The target is an XRE family transcriptional regulator from Pseudomonadota, possibly a single domain of it.

Target sequence: MTNFGKELRKIRLDLGITLYDMASAIGVSSAMLSSVETGKKPAPAQMVEQLASRYPQVKARYSEFASLADQTKTDVKVRLGSDQKANELAVAFARKFDELSAQDIQDLMAVFKRKP

Starting antibody Fv, heavy (HC) and light (LC) chains, each numbered sequentially: VH: QVQLQQSGPELVKPGASVKISCKASGYTFTDIYINWVKQRPGQGLEWIGRIVLDEGHINYSEKFKGKATLTADKSSSTAYMHLSSLTSVDSAVYFCARRNDTDTPEGEYIYWGQGTSVTVSS VL: DILLTQSPAILSVSPGERVSLSCRASQSVYVFLHWYQQRTNGSPRPLIKYAKTLVSGIPSRFSGSGSGTDFTLNINSVESEDIADYFCQQNDGGELTFGAGTKLELK

This is the structural model for those sequences.
Amino acid sequence: MTNFGKELRKIRLDLGITLYDMASAIGVSSAMLSSVETGKKPAPAQMVEQLASRYPQVKARYSEFASLADQTKTDVKVRLGSDQKANELAVAFARKFDELSAQDIQDLMAVFKRKP
Amino acid sequence: QVQLQQSGPELVKPGASVKISCKASGYTFTDIYINWVKQRPGQGLEWIGRIVLDEGHINYSEKFKGKATLTADKSSSTAYMHLSSLTSVDSAVYFCARRNDTDTPEGEYIYWGQGTSVTVSS
Amino acid sequence: DILLTQSPAILSVSPGERVSLSCRASQSVYVFLHWYQQRTNGSPRPLIKYAKTLVSGIPSRFSGSGSGTDFTLNINSVESEDIADYFCQQNDGGELTFGAGTKLELK
């Protein structure tokens, strides 16, 4: 189960509702919601907004759920600006992503944590 | 077939406490919701609270906080409701009702226990 | 709190009559409205789940309709065994809420 699915399940436990109830409330099939939560399909683009419109618990944590939903995807888009060095970094990152070691990932995350 | 078997009738004096059991029989070992409901003679149904049998998550109706305490024993698939400081208004039939929390695409069934009569008399 | 209002409170019928029982919610509960039958000294028996889905083993003379705030339970030809209390229930927003019920009596 994805982290997205785990957090949705915690909300369901608090509300005493089932996966079927939640899927029905946001207008998707139970099979679709189950597939997203178990990582078989990426979360559809509108799903976090649909959940937030129906569940204040998701709305209050919107950016967190948006991040968790993004983690179900197989790709992300990075907008390339006019800074040629930053663009070179983005392209190198995309080409080398599958080659990063656990240590490489840790070092990169440390750099990002230093940014406010 | 899934069944909920509740403990037998209780006749008690004011100020006493009772503990009602609700045993889920069948082959369910997933997290399930056990809801507790009160029905006074000739009156409607009132929700008391809910416990997730395996995980132990609990929610109470505001009306029943301090009156009811919900617990569960995963190994016996049994939920319990403790009612404290009983008075005549606590005389009622108490039901447990089950819902599954399931990641399956199928809808759930709601099953009810047979009810437990509690009579508070001086 | 969501309030469920049922009407009529009491309905007297003869076998073979068609009846409709109403349940109105104080705010939308979408399709999360369920119907139960309770005979004297009995446990609630599910009839209709999710507004209109007939529970397995329930006779086809029972049907449900509605969504949002207005819901109806229909019995298209009442049988003597249908004499009971009928109530609606919702589970939207973390609490179970029940209607006060409609008593179906023999005329």

All structures and effects described here come from computer prediction and may not reflect real binding.

The swap of HC glutamate 108 to isoleucine gives what is predicted to be a much worse binder. In the parent sequence, the best design so far, this CDR-H3 residue rests against target Thr18. With isoleucine, the antibody can no longer be placed reliably on the target. That light contact hardly explains the loss, so the glutamate may also support its own loop.

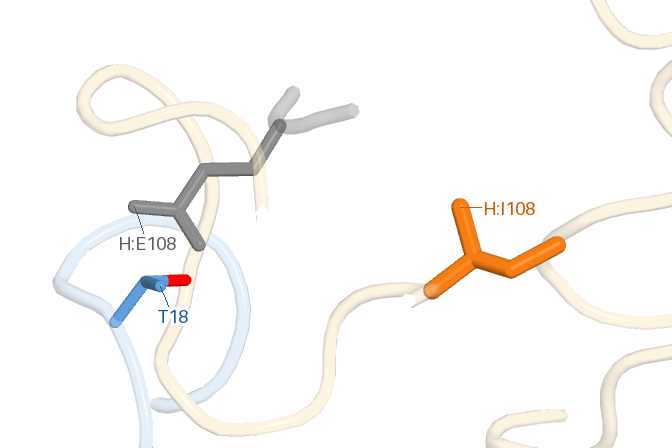
HC glutamate 108 to isoleucine, overlaid on the parent pose near Thr18, with the old side chain gray, the new one orange and target residues blue. These views use one predicted model apiece and draw its polar contacts as dashes; only those that persist from model to model count as bonds in the text.

HC tyrosine 33 to isoleucine is predicted to be strongly unfavorable for binding. This CDR-H1 tyrosine lies against target Leu13, Gly16 and Ile17, where a helix gives way to a loop, and hydrogen bonds to the backbone of Arg12 and Ile17. Isoleucine has neither the ring nor the hydroxyl, which may be why the binding mode becomes uncertain. The tyrosine stays.

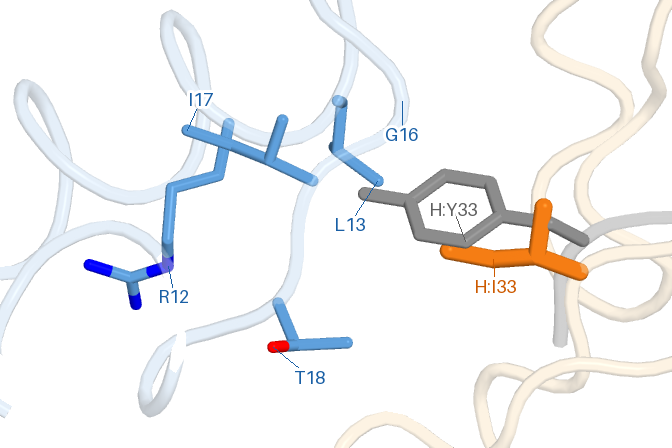
HC tyrosine 33 to isoleucine, with target Arg12, Leu13, Gly16, Ile17 and Thr18.

Grafting LC tyrosine 50 to phenylalanine onto the parent sequence is expected to loosen its grip greatly. The CDR-L2 tyrosine sits against target Tyr20 and Asp21 and hydrogen bonds to the latter. The variant has no dependable pose. Since phenylalanine lacks only the hydroxyl, that bond is probably important.

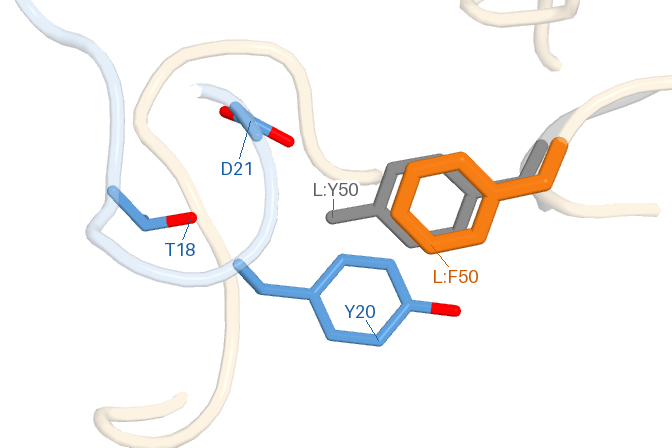
LC tyrosine 50 to phenylalanine, overlaid on the parent pose beside target Thr18, Tyr20 and Asp21.

Combining HC arginine 99 to proline with LC tyrosine 50 to phenylalanine yields a far worse predicted binder. HC Arg99, in CDR-H3, forms a salt bridge with target Asp21, so both swaps remove a partner of the same carboxylate, and the pose is again uncertain. The LC swap is very damaging alone, so the proline's share is unknown.

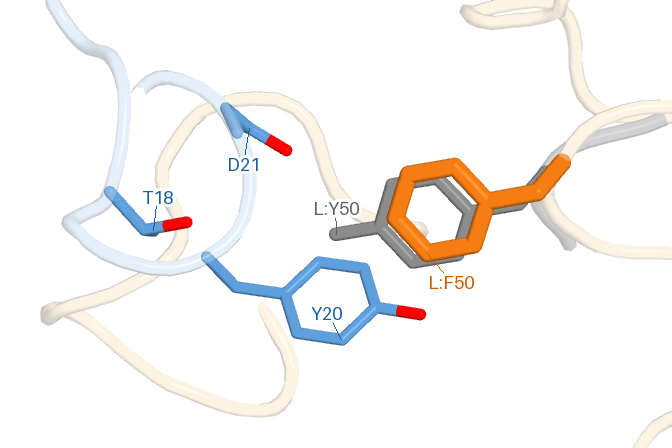
LC tyrosine 50 to phenylalanine from the double variant, overlaid on the parent pose beside target Thr18, Tyr20 and Asp21.

LC glycine 94 to tyrosine is unfavorable for predicted binding. The glycine, in CDR-L3, only grazes target Leu15. With tyrosine the complex is not reliably placed, perhaps because there is too little room for a ring.

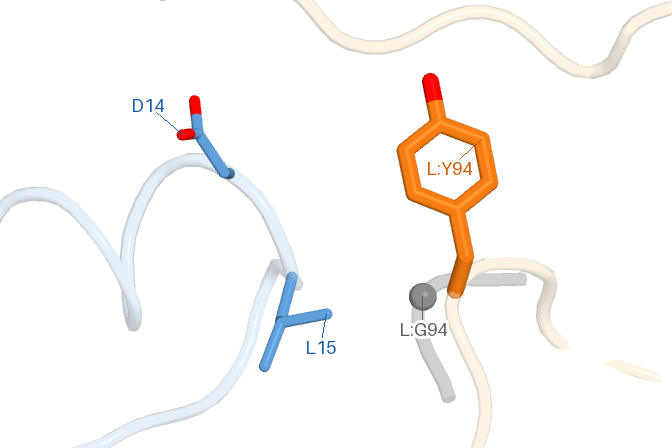
LC glycine 94 to tyrosine, near target Asp14 and Leu15.

Introducing LC glycine 94 to serine leaves the modelled grip about the same. Serine brushes target Asp14 as well as Leu15 but forms no firm interaction. The position seems to tolerate a small side chain without rewarding it, and glycine is retained.

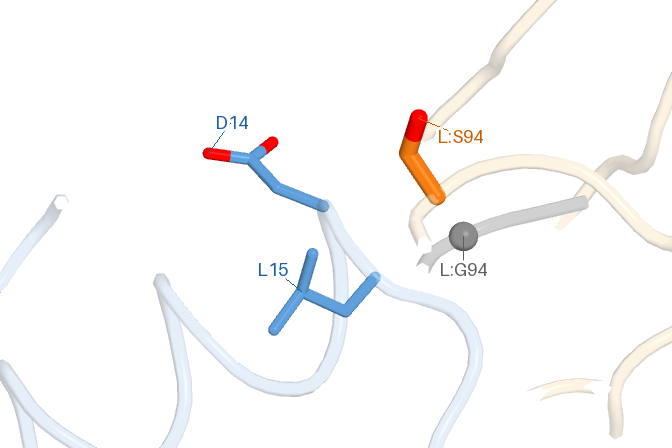
LC glycine 94 to serine, near target Asp14 and Leu15.

HC valine 52 to asparagine, together with LC phenylalanine 32 to tryptophan, makes a much worse binder in the prediction. The CDR-H2 valine covers target Leu13, while the CDR-L1 phenylalanine lies along a target helix at Asp21, Ser24 and Ala25. One swap puts a polar amide against a leucine, and the other enlarges a ring that may already fit closely. Either could explain why no convincing pose emerges, and neither is kept.

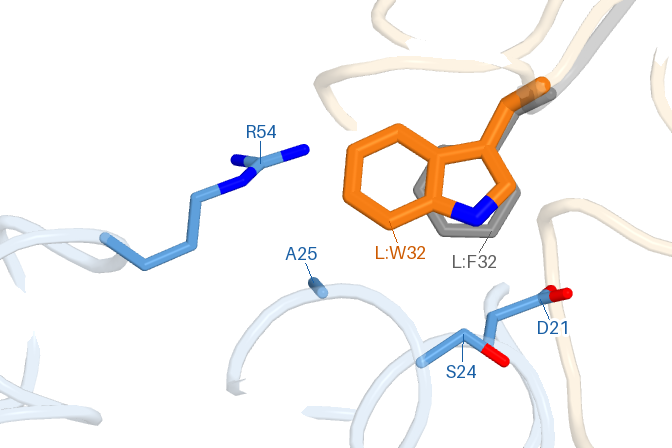
LC phenylalanine 32 to tryptophan, overlaid on the parent pose with target Asp21, Ser24, Ala25 and Arg54.

HC arginine 50 to histidine is expected to be unfavorable for binding. This CDR-H2 arginine meets target Gly16 and hydrogen bonds to the backbone of Asp14, near the end of a helix where exposed carbonyls welcome a positive group. Histidine is shorter and mostly uncharged, and the variant's placement is doubtful.

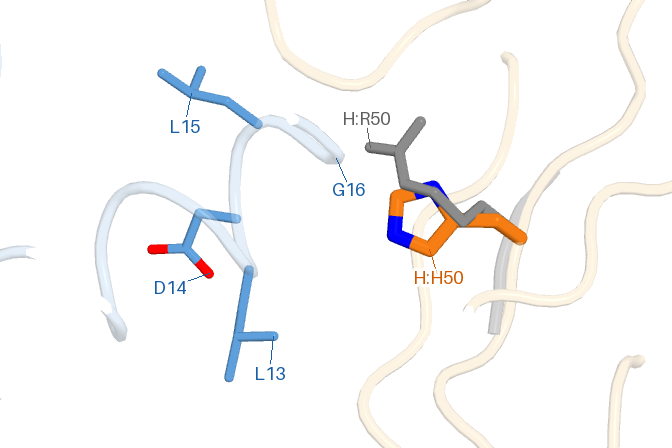
HC arginine 50 to histidine, overlaid on the parent pose with target Leu13, Asp14, Leu15 and Gly16.

Putting HC tyrosine 33 to glutamate into the parent sequence sharply loosens its predicted grip. The contacts along target Arg12 to Ile17 give way to an unreliable pose. With both a hydrophobic and an acidic replacement faring badly, the site appears to need tyrosine's combination of a flat ring and a hydrogen bond donor.

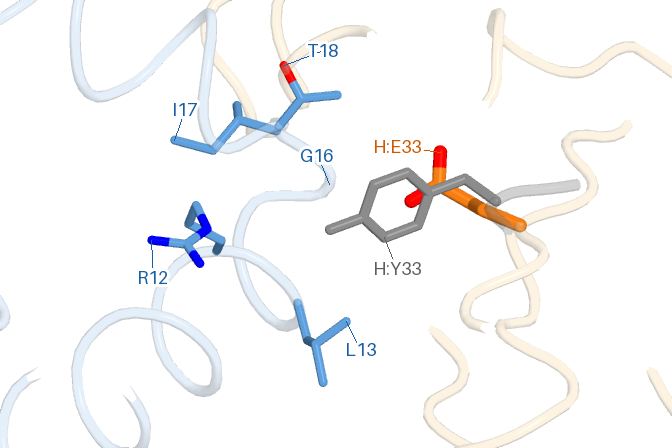
HC tyrosine 33 to glutamate, overlaid on the parent pose with target Arg12, Leu13, Gly16, Ile17 and Thr18.

With HC arginine 50 to lysine, the prediction is a far worse binder. Lysine keeps the charge, yet this variant also lacks a trustworthy pose and falls further than the histidine variant. Charge alone is apparently not enough at target Asp14 and Gly16. The reach and flat shape of arginine's guanidinium group probably matter, and arginine remains.

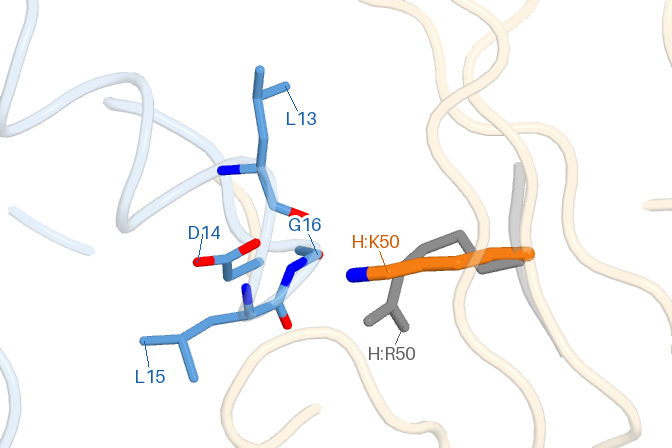
HC arginine 50 to lysine, overlaid on the parent pose with target Leu13, Asp14, Leu15 and Gly16.

LC glutamate 95 to proline is favorable for computed binding. Neither residue makes lasting contact with the target, so the effect seems indirect: proline restricts the backbone and may hold CDR-L3 in a useful shape. Neighboring LC Gly94 gains a main-chain hydrogen bond with target Leu15, and HC Thr102 gains one with Leu19. HC Asp103 leaves target Leu19 and forms a salt bridge with Arg9. This variant becomes the parent sequence.

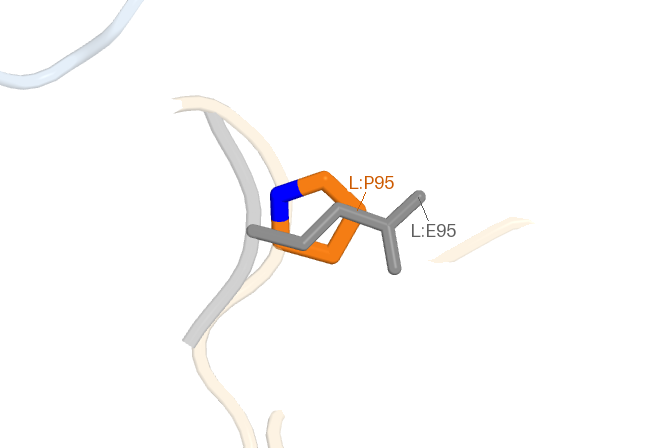
LC glutamate 95 to proline, with no target residue close enough to be drawn.

Grafting HC glutamate 55 to aspartate and HC threonine 102 to valine onto the parent sequence is predicted to improve its grip. In CDR-H2, the glutamate leans on target Leu13, whereas the shorter aspartate pairs with Arg9. In CDR-H3, valine keeps threonine's contact with target Leu13 and its main-chain bond with Leu19, and adds a hydrogen bond from its backbone to Arg12. A methyl in place of a hydroxyl plausibly suits the nearby leucine. Elsewhere, HC Arg50 regains its bond to the target Asp14 backbone, while HC Tyr33 slips off Leu13. Both swaps are carried forward, and their contributions cannot be separated.

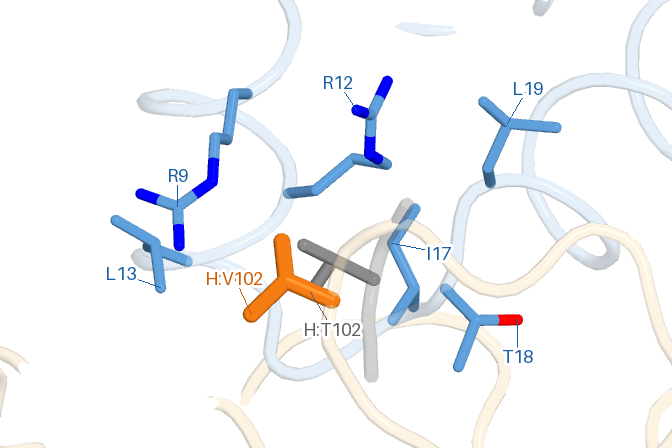
HC threonine 102 to valine, with target Arg9, Arg12, Leu13, Ile17, Thr18 and Leu19.

HC proline 105 to glutamate produces a better predicted binder. At this CDR-H3 position, proline offers only a backbone hydrogen bond to target Ser30. Glutamate preserves it, settles against Ser30 and Ser34, and hydrogen bonds to Ser34, while HC Tyr33 returns to Leu13. A carboxylate is a good acceptor for serine hydroxyls, which likely contributes to the gain. The swap joins the parent sequence.

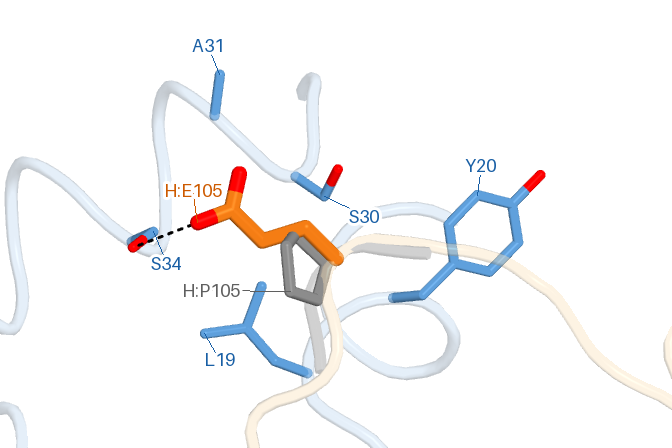
HC proline 105 to glutamate, with target Leu19, Tyr20, Ser30, Ala31 and Ser34.

HC aspartate 103 to methionine is modelled as unfavorable for binding. By now this CDR-H3 aspartate lies against target Arg9 and forms salt bridges with both Arg9 and Arg12. Methionine still meets Arg9 and reaches Met1, but that nonpolar contact apparently cannot replace the charge pairing. Aspartate is kept.

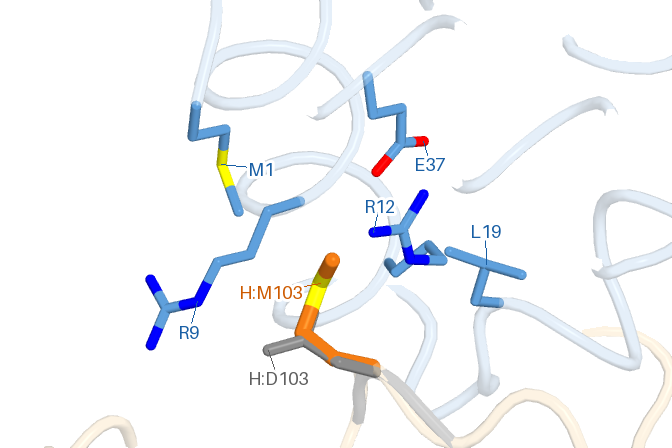
HC aspartate 103 to methionine, with target Met1, Arg9, Arg12, Leu19 and Glu37.

Adding HC glycine 107 to glutamate leaves the expected grip essentially unchanged. The CDR-H3 glycine hardly reaches target Tyr20, whereas glutamate lies against it and forms a hydrogen bond. The cost of drawing a flexible, charged side chain out of water may cancel the benefit. The parent sequence keeps glycine.

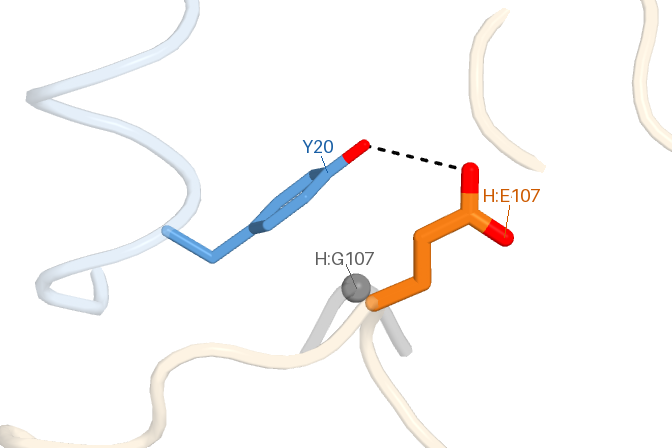
HC glycine 107 to glutamate, beside target Tyr20.

LC asparagine 91 to phenylalanine is predicted to give a better binder. The CDR-L3 asparagine hydrogen bonds to the backbone of target Gly16. Phenylalanine gives that up and only skims Ile17 and Asp21, while LC Tyr30 shifts from target Arg54 to Ala25. These contacts do not clearly explain the gain, though the ring may fill space among the antibody's loops. The swap is kept.

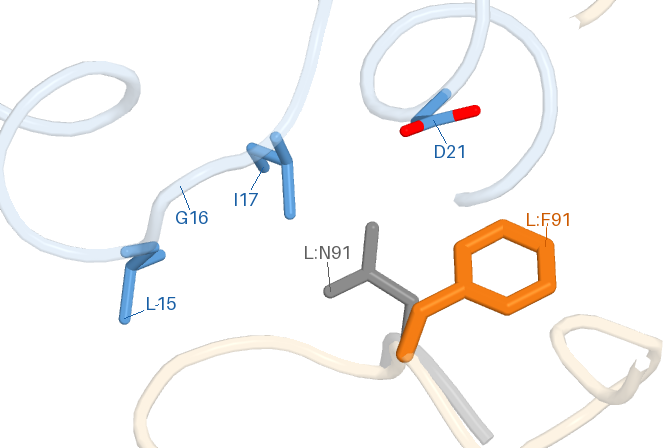
LC asparagine 91 to phenylalanine, with target Leu15, Gly16, Ile17 and Asp21.

This variant is the best overall, with a confidently modelled interface and far better predicted binding than the starting design. It carries HC Asp55, Val102 and Glu105, and LC Phe91 and Pro95.

Final sequence: VH: QVQLQQSGPELVKPGASVKISCKASGYTFTDIYINWVKQRPGQGLEWIGRIVLDDGHINYSEKFKGKATLTADKSSSTAYMHLSSLTSVDSAVYFCARRNDVDTEEGEYIYWGQGTSVTVSS VL: DILLTQSPAILSVSPGERVSLSCRASQSVYVFLHWYQQRTNGSPRPLIKYAKTLVSGIPSRFSGSGSGTDFTLNINSVESEDIADYFCQQFDGGPLTFGAGTKLELK

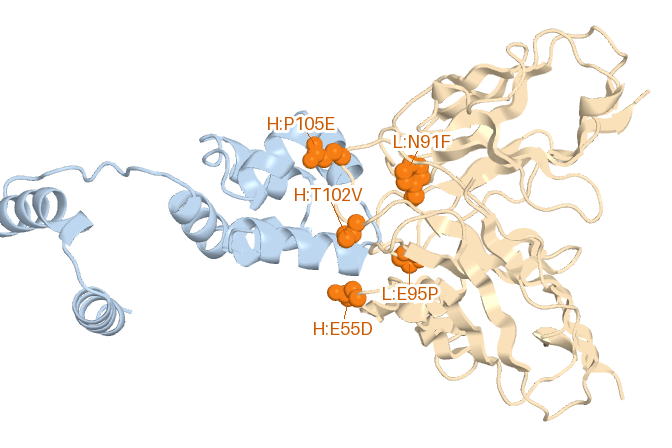
The final complex, with the target pale blue, the binder pale orange and side chains that differ from the start as orange spheres.

The predictions favor a binder that reads the target's backbone from Arg12 to Tyr20. HC Tyr33 and Arg50 supply hydrogen bond donors of the right shape, and HC Val102, HC Thr104 and LC Gly94 pair main chain with main chain. Target Leu13 is covered by HC Val52 and Val102, suggesting a place for compact nonpolar side chains.

Around this center, the predictions favor complementary polar groups. Target Arg9 and Arg12 call for acids, with HC Asp103 meeting both and HC Asp31 and Asp55 joining at Arg9. Target Asp21 takes HC Arg99 and the hydroxyl of LC Tyr50, with LC Phe32 alongside, and target Ser34 suits glutamate at HC 105. Proline at LC 95, phenylalanine at LC 91 and the original glutamate at HC 108 are also preferred, for reasons their contacts leave open.

The predictions argue against bulk at LC 94, trading the charge at HC 103 for nonpolar contact, and even conservative swaps at HC 50 or LC 50, where the exact hydrogen bonding group seems to matter.